Antibody variants against a HeH/LEM domain-containing protein

The antibody covers a patch of strands and loops near the amino terminus of its target, a HeH/LEM domain-containing protein. The patch includes a polar loop with an aspartate and a lysine side by side, an exposed isoleucine, and a phenylalanine next to an arginine. All structures here are modeled, so every effect on binding is a prediction rather than a measurement.

The target sequence is: MPKVYVDKGTVIHKGQAYFRQSLDLTQEEYENVKDLVTVEDATETTEKSYKDLDVEELKALVEEKGLEVVATGKNGAVKADYVKALEAAAE

The starting Fv, with its heavy and light variable domains, is: VH: QVQLVQSGAEVKKPGASVKVSCKASGYTFTNYFINWMRQAPGQGLEWMGWIYTGEGITTYADKFQGRVTFTLDTSISTAYMELSRLRSDDTAVYYCARASGGGRLINVADIWGQGTLVTVSS VL: DVVMTQSPLSLPVTLGQPASISCRSSQSLVTRGGYTELHWYLQKPGQSPQLLIYEASNRFSGVPDRFSGSGSGTDFTLKISRVEAEDVGVYYCMQDMEFPPTFGQGTKLEIK

Backbone model:
Amino acid sequence: MPKVYVDKGTVIHKGQAYFRQSLDLTQEEYENVKDLVTVEDATETTEKSYKDLDVEELKALVEEKGLEVVATGKNGAVKADYVKALEAAAE
Amino acid sequence: QVQLVQSGAEVKKPGASVKVSCKASGYTFTNYFINWMRQAPGQGLEWMGWIYTGEGITTYADKFQGRVTFTLDTSISTAYMELSRLRSDDTAVYYCARASGGGRLINVADIWGQGTLVTVSS
Amino acid sequence: DVVMTQSPLSLPVTLGQPASISCRSSQSLVTRGGYTELHWYLQKPGQSPQLLIYEASNRFSGVPDRFSGSGSGTDFTLKISRVEAEDVGVYYCMQDMEFPPTFGQGTKLEIK
Repeated sequence: MPKVYVDKGTVIHKGQAYFRQSLDLTQEEYENVKDLVTVEDATETTEKSYKDLDVEELKALVEEKGLEVVATGKNGAVKADYVKALEAAAE
Repeated sequence: QVQLVQSGAEVKKPGASVKVSCKASGYTFTNYFINWMRQAPGQGLEWMGWIYTGEGITTYADKFQGRVTFTLDTSISTAYMELSRLRSDDTAVYYCARASGGGRLINVADIWGQGTLVTVSS
Repeated sequence: DVVMTQSPLSLPVTLGQPASISCRSSQSLVTRGGYTELHWYLQKPGQSPQLLIYEASNRFSGVPDRFSGSGSGTDFTLKISRVEAEDVGVYYCMQDMEFPPTFGQGTKLEIK
């Protein structure tokens, strides 16, 4: 569900008025007001290095993005394998 | 043709209330904001608040909170502004104005009523 | 509240000559998405206000192209390239970046 910021005028949502405020919308609700709002969470910070994340965070990102990971460790994938997959997908 | 027609001029004494009507025609009344502004003699414009015509949701400027009430009668496409405990410095022309509630191009007041002079004097 | 300051407050112009009206806000009027929430209205003698320019530079439907708006952040200008008799009235800038929306004090344009 996109999180949006009301940039123009006022959005009425579930009996409340949103002015210069953020709210969560379904995709259909977003389409109805897209000319008034900016998607707030559309940007992942590409400045944040994947190498700074822990292995559990990297696994979650790989699963979310539907990426394949080529394991190079003796006991399966290591941190570097997840980072490589994520960096390759960002190109 | 799109228009907002307001009720006629009023003369009131301090302490009384006034209710101004704003009747819309030429467009679908719901899904718009009706803004209320006033203009004291020889002075500029002052925003009082708005009402969303789809659900009756209101926002009042802090200065008027507790003294002003906006209401609707959607069956006759009419918005109302009631101002209570009138003072001599409430003497002004009161305007209603339509703004799109979720339009594609403009969410700014584009159609104004003709104004209603309210005079508060002893 | 955002204070909107207009200058000049009185603007006599010769018919057919350009006119320029300034509006300054006490804070930036730019949204996160890069929209500038500054609008211009004209109130002709005996009439209610009418929208001229929205979002700093966009002419509203039916507004002649001799009207133009410009500016950024806190400093804005309305220009009329060739003043006509029908342009007489009081010009207001208005912001709706922050609640409450606020208006400038007005610039009265007159033909001298």

Numbering runs sequentially along each chain and follows no antibody scheme. At the outset, heavy Phe33, Trp50, Tyr52 and Ile57 gather around target Thr10 and Ile12, while CDR-H3 rests against target Gly9. CDR-L1 surrounds target Asp7, and CDR-L3 meets target Phe19 and Arg20. Each design is built on the best one so far, the incumbent, and judged against it.

The first design combines heavy Gly103→Pro with light Tyr35→Trp. The glycine, in CDR-H3, only grazes target Asp35 and Leu36, while the tyrosine, in CDR-L1, lies against target Asp7 and Lys8. The pair is predicted to be tolerated, without gain, and the incumbent stays. The proline remains peripheral, and the tryptophan keeps only the lysine contact, which suggests that either aromatic ring can serve here.

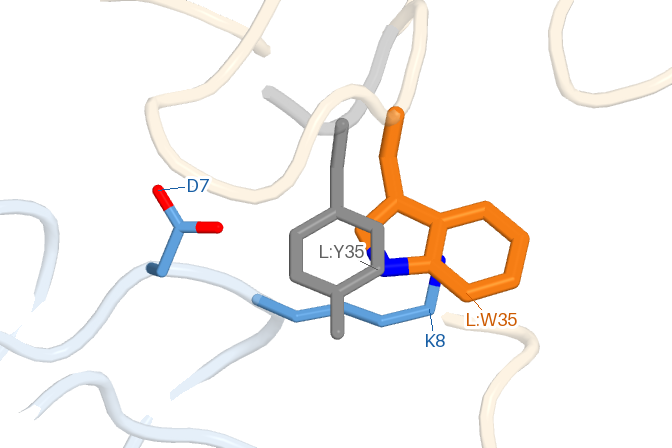
Light Tyr35→Trp beside target Asp7 and Lys8, with the old side chain in gray, the new one in orange and target residues in blue. Each close-up shows one of several predicted models, with close polar atoms joined by dashes; the discussion ignores those that don't recur across predictions.

Next comes light Phe99→Arg, which replaces a CDR-L3 ring resting on target Phe19. The calculation favors it, and it becomes the incumbent. The arginine still lies against that phenylalanine and adds a hydrogen bond to target Thr10, while heavy Asn107 picks up target Leu36. Its long stem probably stands in for the ring, with a polar tip that phenylalanine cannot offer.

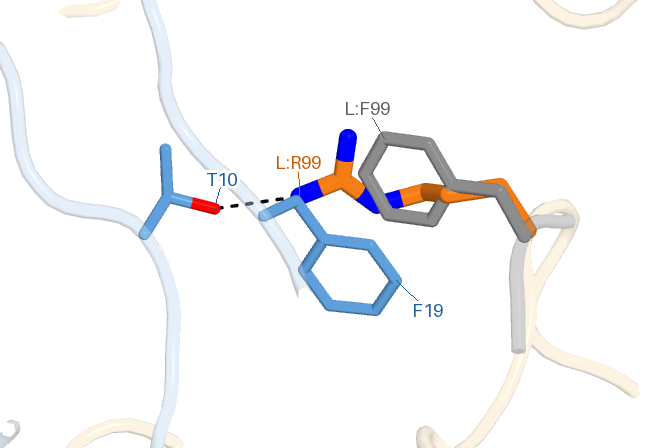
Light Phe99→Arg with target Thr10 and Phe19.

Heavy Gly103→Thr is then paired with light Thr31→Asn. The glycine skims the target around Asn32 and Leu36, and light Thr31 sits against target Asp7 and hydrogen-bonds to it. This design is disfavored by the calculation and dropped. The new heavy threonine reaches target Asn32, and the light asparagine bonds to the backbone of target Asp7. Heavy Leu105 gains target Asp35, but heavy Asn107 leaves target Lys8 and Leu36, and light Tyr35 leaves target Asp7. Either change could be responsible.

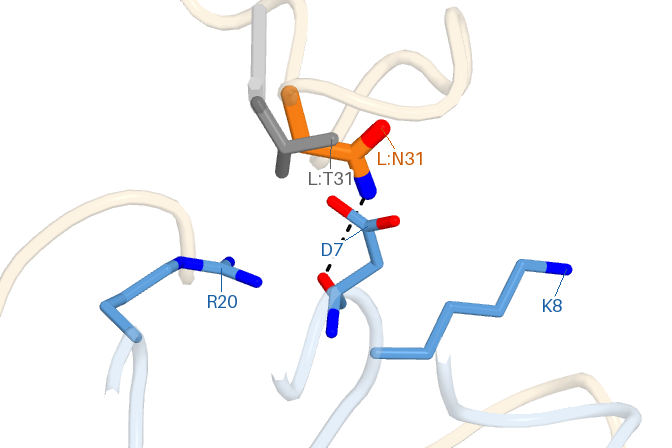
Light Thr31→Asn with target Asp7, Lys8 and Arg20.

Light Thr31→Tyr puts an aromatic ring in place of that same small partner of target Asp7. It is predicted to be severely damaging. The model cannot place the complex reliably, so there are no new contacts to read. Plausibly, a tyrosine is too large to fit where the threonine hydroxyl meets the aspartate.

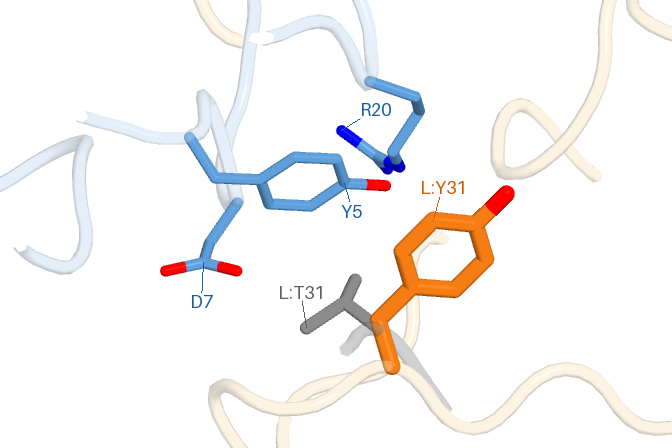
Light Thr31→Tyr with target Tyr5, Asp7 and Arg20.

Two residues along, light Gly33→His adds a side chain where the backbone hydrogen-bonds to target Asp7. The calculation disfavors the change. The bond survives and the histidine touches target Asp7 and Thr38, although heavy Asn107 loses target Lys8. The added contact may come at the cost of straining a turn that suits glycine.

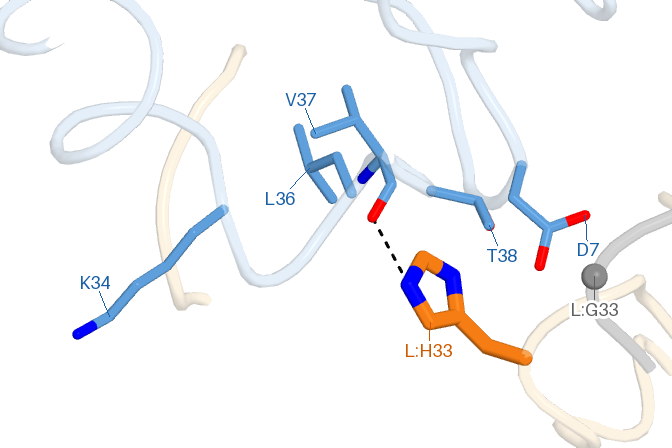
Light Gly33→His with target Asp7, Lys34, Leu36, Val37 and Thr38.

In CDR-H3, heavy Ile106→Ala trims a side chain that has no consistent contact with the target. This is predicted to be advantageous, and it joins light Arg99 in the incumbent. The alanine just brushes target Lys8, Gly9 and Leu36. Its neighbor, heavy Asn107, trades target Lys8 and Leu36 for contact with Gly9 and a hydrogen bond to Thr10, while light Thr31 loses its packing on target Asp7 but keeps its bond. Removing bulk seems to let CDR-H3 settle better against the target loop.

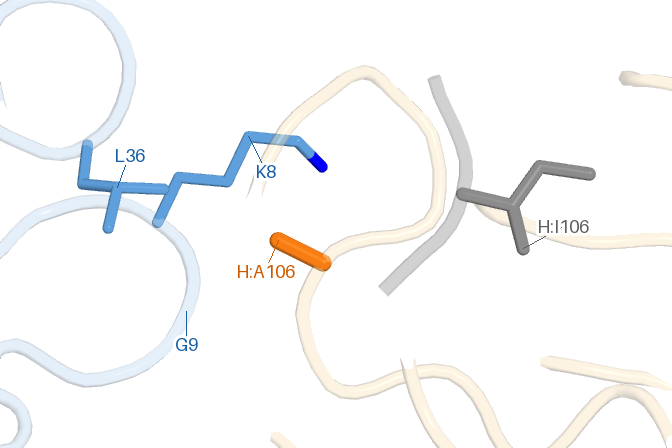
Heavy Ile106→Ala with target Lys8, Gly9 and Leu36, the old binder superimposed on the new pose.

Light Glu98→Val removes a charge from a CDR-L3 position in glancing contact with target Phe19. The calculation is indifferent, and the glutamate stays. Valine makes equally little contact, so this side chain probably contributes little.

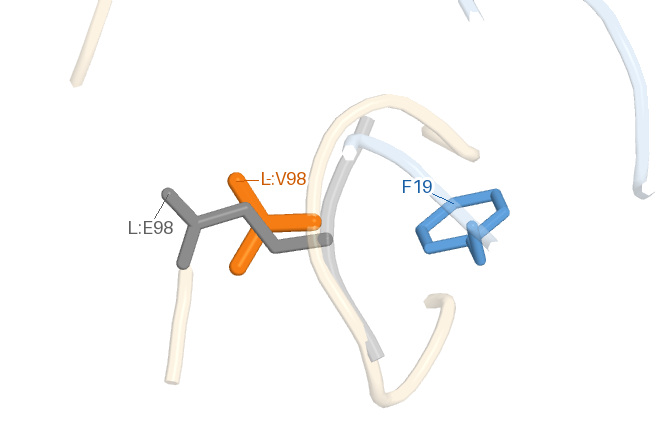
Light Glu98→Val near target Phe19.

Two leucines arrive together in heavy Tyr52→Leu and light Met97→Leu. The tyrosine leans on target Ile12, and the methionine lies along target Arg20 while bonding to it through its backbone. The combination is predicted to be damaging. Heavy Leu52 still touches target Ile12, but heavy Ile57 shifts from that residue to target Gln16. Light Leu97 keeps only the backbone bond. A new backbone bond between heavy Gly101 and target Thr10 apparently fails to offset the thinner packing, and this design alone cannot apportion the loss.

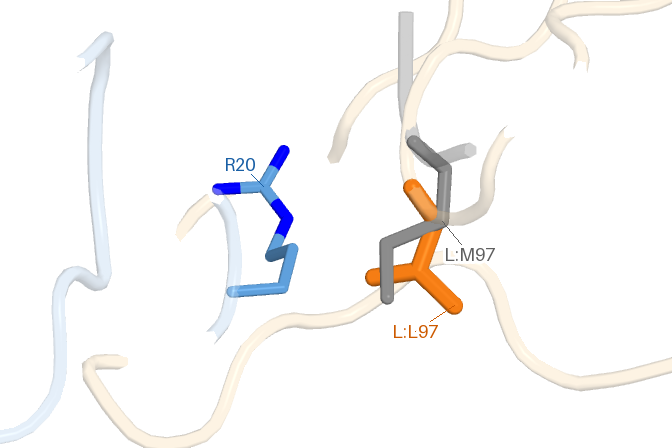
Light Met97→Leu beside target Arg20.

Light Thr31→Asn now appears alone, replacing the threonine that hydrogen-bonds to target Asp7. It is disfavored by the calculation. The asparagine again touches the aspartate and bonds to its backbone, and light Tyr35 again loses contact with it, though light Glu37 gains a salt bridge to target Arg20. Together with the tyrosine result, this suggests that the site suits the short reach of threonine.

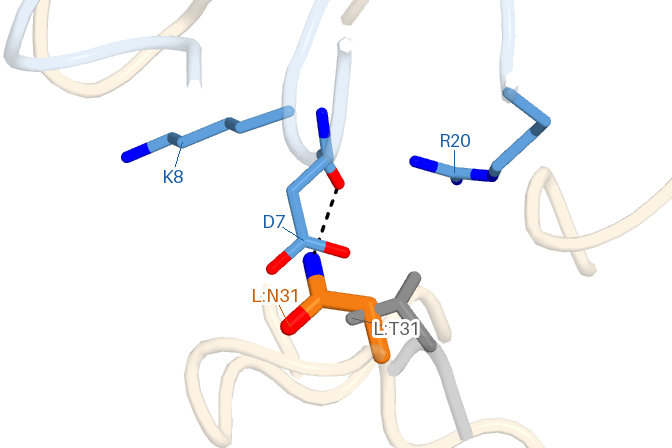
Light Thr31→Asn shown against target Asp7, Lys8 and Arg20.

Light Gly34→Ser alters a CDR-L1 glycine at the fringe of target Asp7. The change is predicted to be tolerated but brings no advantage, so it is not kept. The serine stays at the fringe, and the bridge from light Glu37 to target Arg20 appears again. There seems to be room for a small side chain.

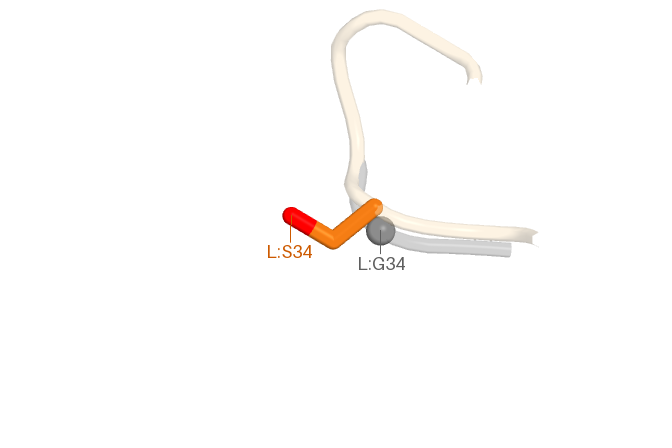
Light Gly34→Ser, with no target residue near enough to be drawn.

Heavy Asn107→Asp puts a charge on the residue that hydrogen-bonds to target Thr10 and to the backbone of target Gly9. The predicted effect is neutral, and the incumbent stands. The aspartate still touches the glycine but directs its bonds to the threonine, backbone included, while light Met97 loses its packing on target Arg20. One polar arrangement apparently substitutes for another.

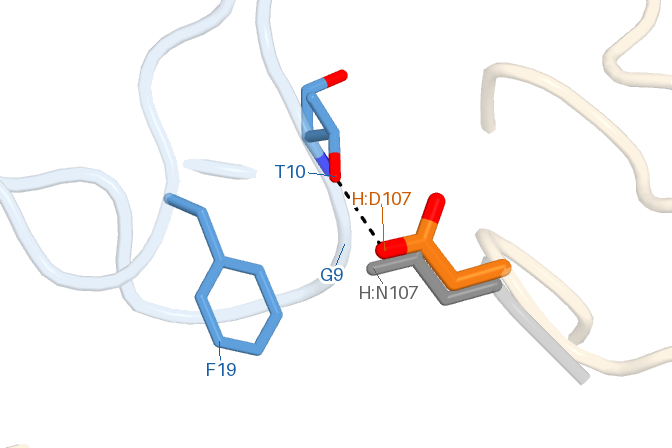
Heavy Asn107→Asp with target Gly9, Thr10 and Phe19.

Another design joins heavy Arg104→Lys to light Tyr35→Asn. The arginine backbone bonds to target Lys8, and the tyrosine covers target Asp7 and Lys8. The calculation rates it level with the incumbent, and neither change is retained. Heavy Lys104 only grazes target Lys8, while light Asn35 replaces the ring's packing with a hydrogen bond to target Asp7. The gains and losses may simply cancel.

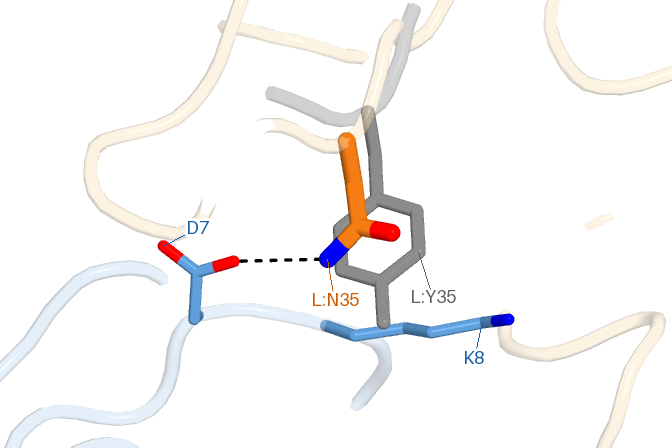
Light Tyr35→Asn with target Asp7 and Lys8.

Light Gly33→His returns alongside light Met97→Phe. The old residues bond through their backbones to target Asp7 and Arg20, respectively, and the methionine also lies along that arginine. This pair is strongly disfavored by the calculation. The histidine bonds to target Asp7 and reaches Val37 and Thr38, but its own backbone bond is gone, and light Tyr35 loses the aspartate. The phenylalanine keeps only its backbone bond. New heavy-chain contacts with target Thr10, Gln16 and Phe19 suggest a shifted pose. The histidine was unfavorable before, and the phenylalanine may compound the problem.

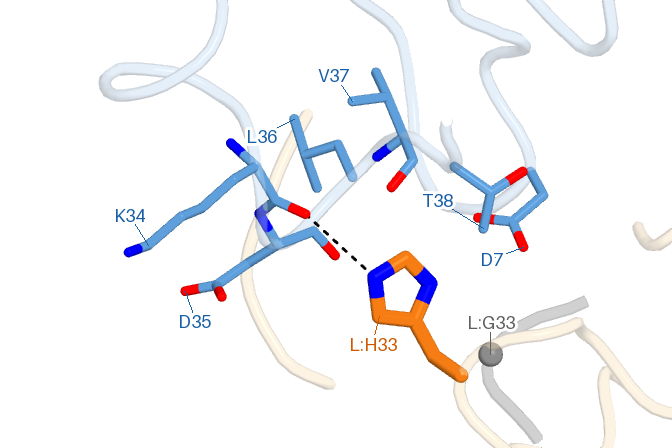
Light Gly33→His with target Asp7 and Lys34 through Thr38, the old binder superimposed on the new pose.

Light Met97→Leu is next made by itself, at the position flanking target Arg20. It is predicted to be tolerated, with no gain to displace the incumbent. Side-chain packing disappears while the backbone bond holds, so that packing looks dispensable. By inference, heavy Tyr52→Leu was the likelier liability in the double-leucine design.

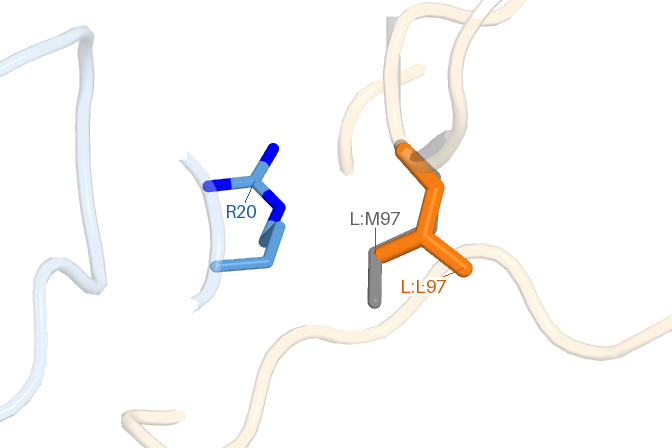
Light Met97→Leu with target Arg20.

Heavy Phe33→Tyr adds a hydroxyl to the CDR-H1 ring that covers target Thr10 and Ile12. The calculation sees essentially no difference, and phenylalanine stays. The tyrosine covers the same residues and forms no new bond to the target, so the ring is presumably what counts.

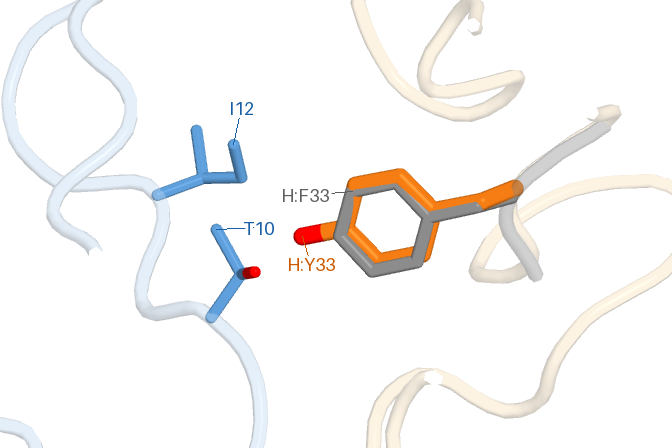
Heavy Phe33→Tyr with target Thr10 and Ile12.

Heavy Gly101→Pro is then combined with light Tyr35→Arg. The glycine only skims target Thr10 and Leu36, and the tyrosine rests on target Asp7 and Lys8. The design is favored by the calculation, and both changes pass into the incumbent. The proline sits on target Thr10 with a backbone-to-backbone hydrogen bond. The arginine forms a salt bridge with target Asp7, bonds to its backbone and keeps contact with target Lys8, although it approaches the like charge of target Arg20.

Around them, heavy Gly103 bonds to target Lys8, heavy Ile57 meets target Gln16, and light Glu37 replaces light Met97 in packing against target Arg20. Heavy Trp50 leaves target Thr10, and light Glu55 loses its salt bridge to target Lys8. Proline may stiffen CDR-H3 while arginine complements the aspartate, but neither can be credited separately.

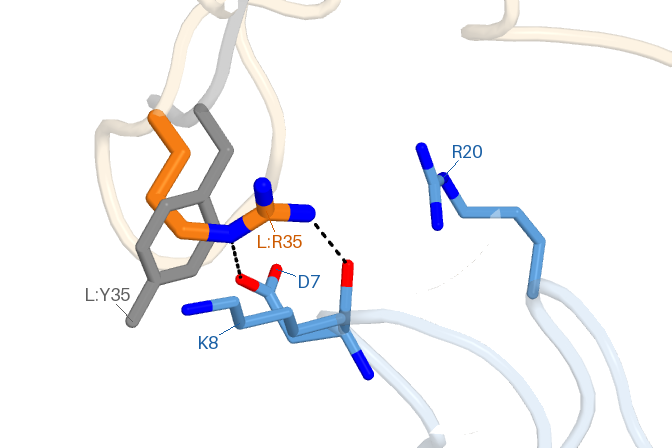
Light Tyr35→Arg with target Asp7, Lys8 and Arg20.

On this background, light Met97→Leu changes a residue that now holds target Arg20 only through its backbone. The result is again neutral in the calculation, and methionine remains. Leucine makes the same bond, consistent with a mainly backbone role.

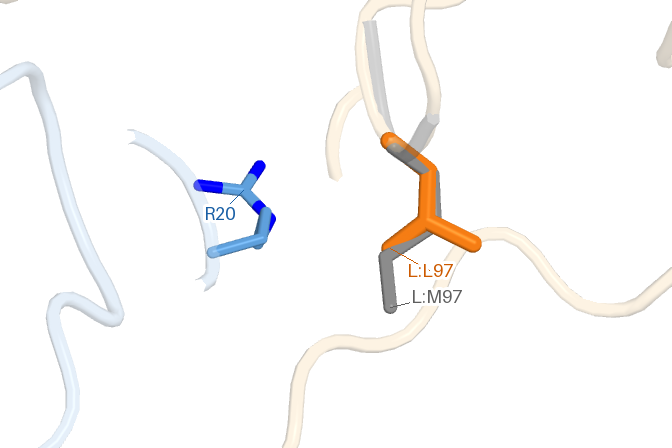
Light Met97→Leu next to target Arg20.

Heavy Arg104→Gln removes a positive charge that lies just within reach of target Lys8. It is predicted to be tolerated, without improvement, and is not adopted. Glutamine is just as loosely engaged, so the charge here appears to matter little.

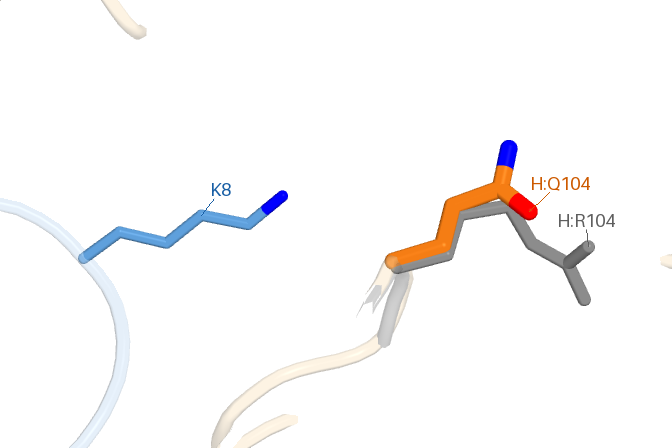
Heavy Arg104→Gln near target Lys8.

The best design overall carries heavy Gly101→Pro, heavy Ile106→Ala, light Tyr35→Arg and light Phe99→Arg. The calculation favors it over the start by a wide margin, though confidence in its modeled interface is only moderate.

Its sequence is: VH: QVQLVQSGAEVKKPGASVKVSCKASGYTFTNYFINWMRQAPGQGLEWMGWIYTGEGITTYADKFQGRVTFTLDTSISTAYMELSRLRSDDTAVYYCARASPGGRLANVADIWGQGTLVTVSS VL: DVVMTQSPLSLPVTLGQPASISCRSSQSLVTRGGRTELHWYLQKPGQSPQLLIYEASNRFSGVPDRFSGSGSGTDFTLKISRVEAEDVGVYYCMQDMERPPTFGQGTKLEIK

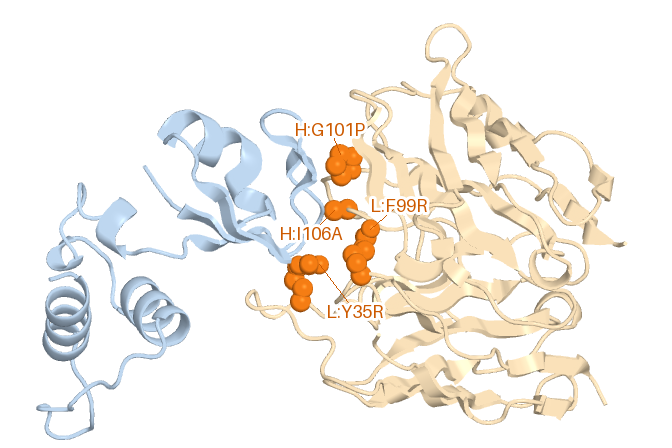
The final complex, with the target in pale blue, the binder in pale orange and side chains that differ from the start as orange spheres.

The predictions favor a binder that surrounds target Asp7 with closely fitted polar groups: a small hydroxyl at light 31, glycine at light 33, and the backbone of light Arg32, whose side chain reaches target Tyr5 and Glu40. Light 35 appears more permissive, with arginine favored in combination with proline at heavy 101. Along target Lys8 to Thr10, the models prefer a small residue at heavy 106 and accept either asparagine or aspartate as the hydrogen-bonding partner at heavy 107. They support keeping aromatic rings at heavy 33 and probably heavy 52 over target Ile12, arginine at light 99 against target Phe19, and the backbone bonds from light 96 and 97 to target Arg20, with light Glu37 supplying the countercharge. What they chiefly warn against is added bulk at light 31 and 33, even where a larger side chain makes new contacts.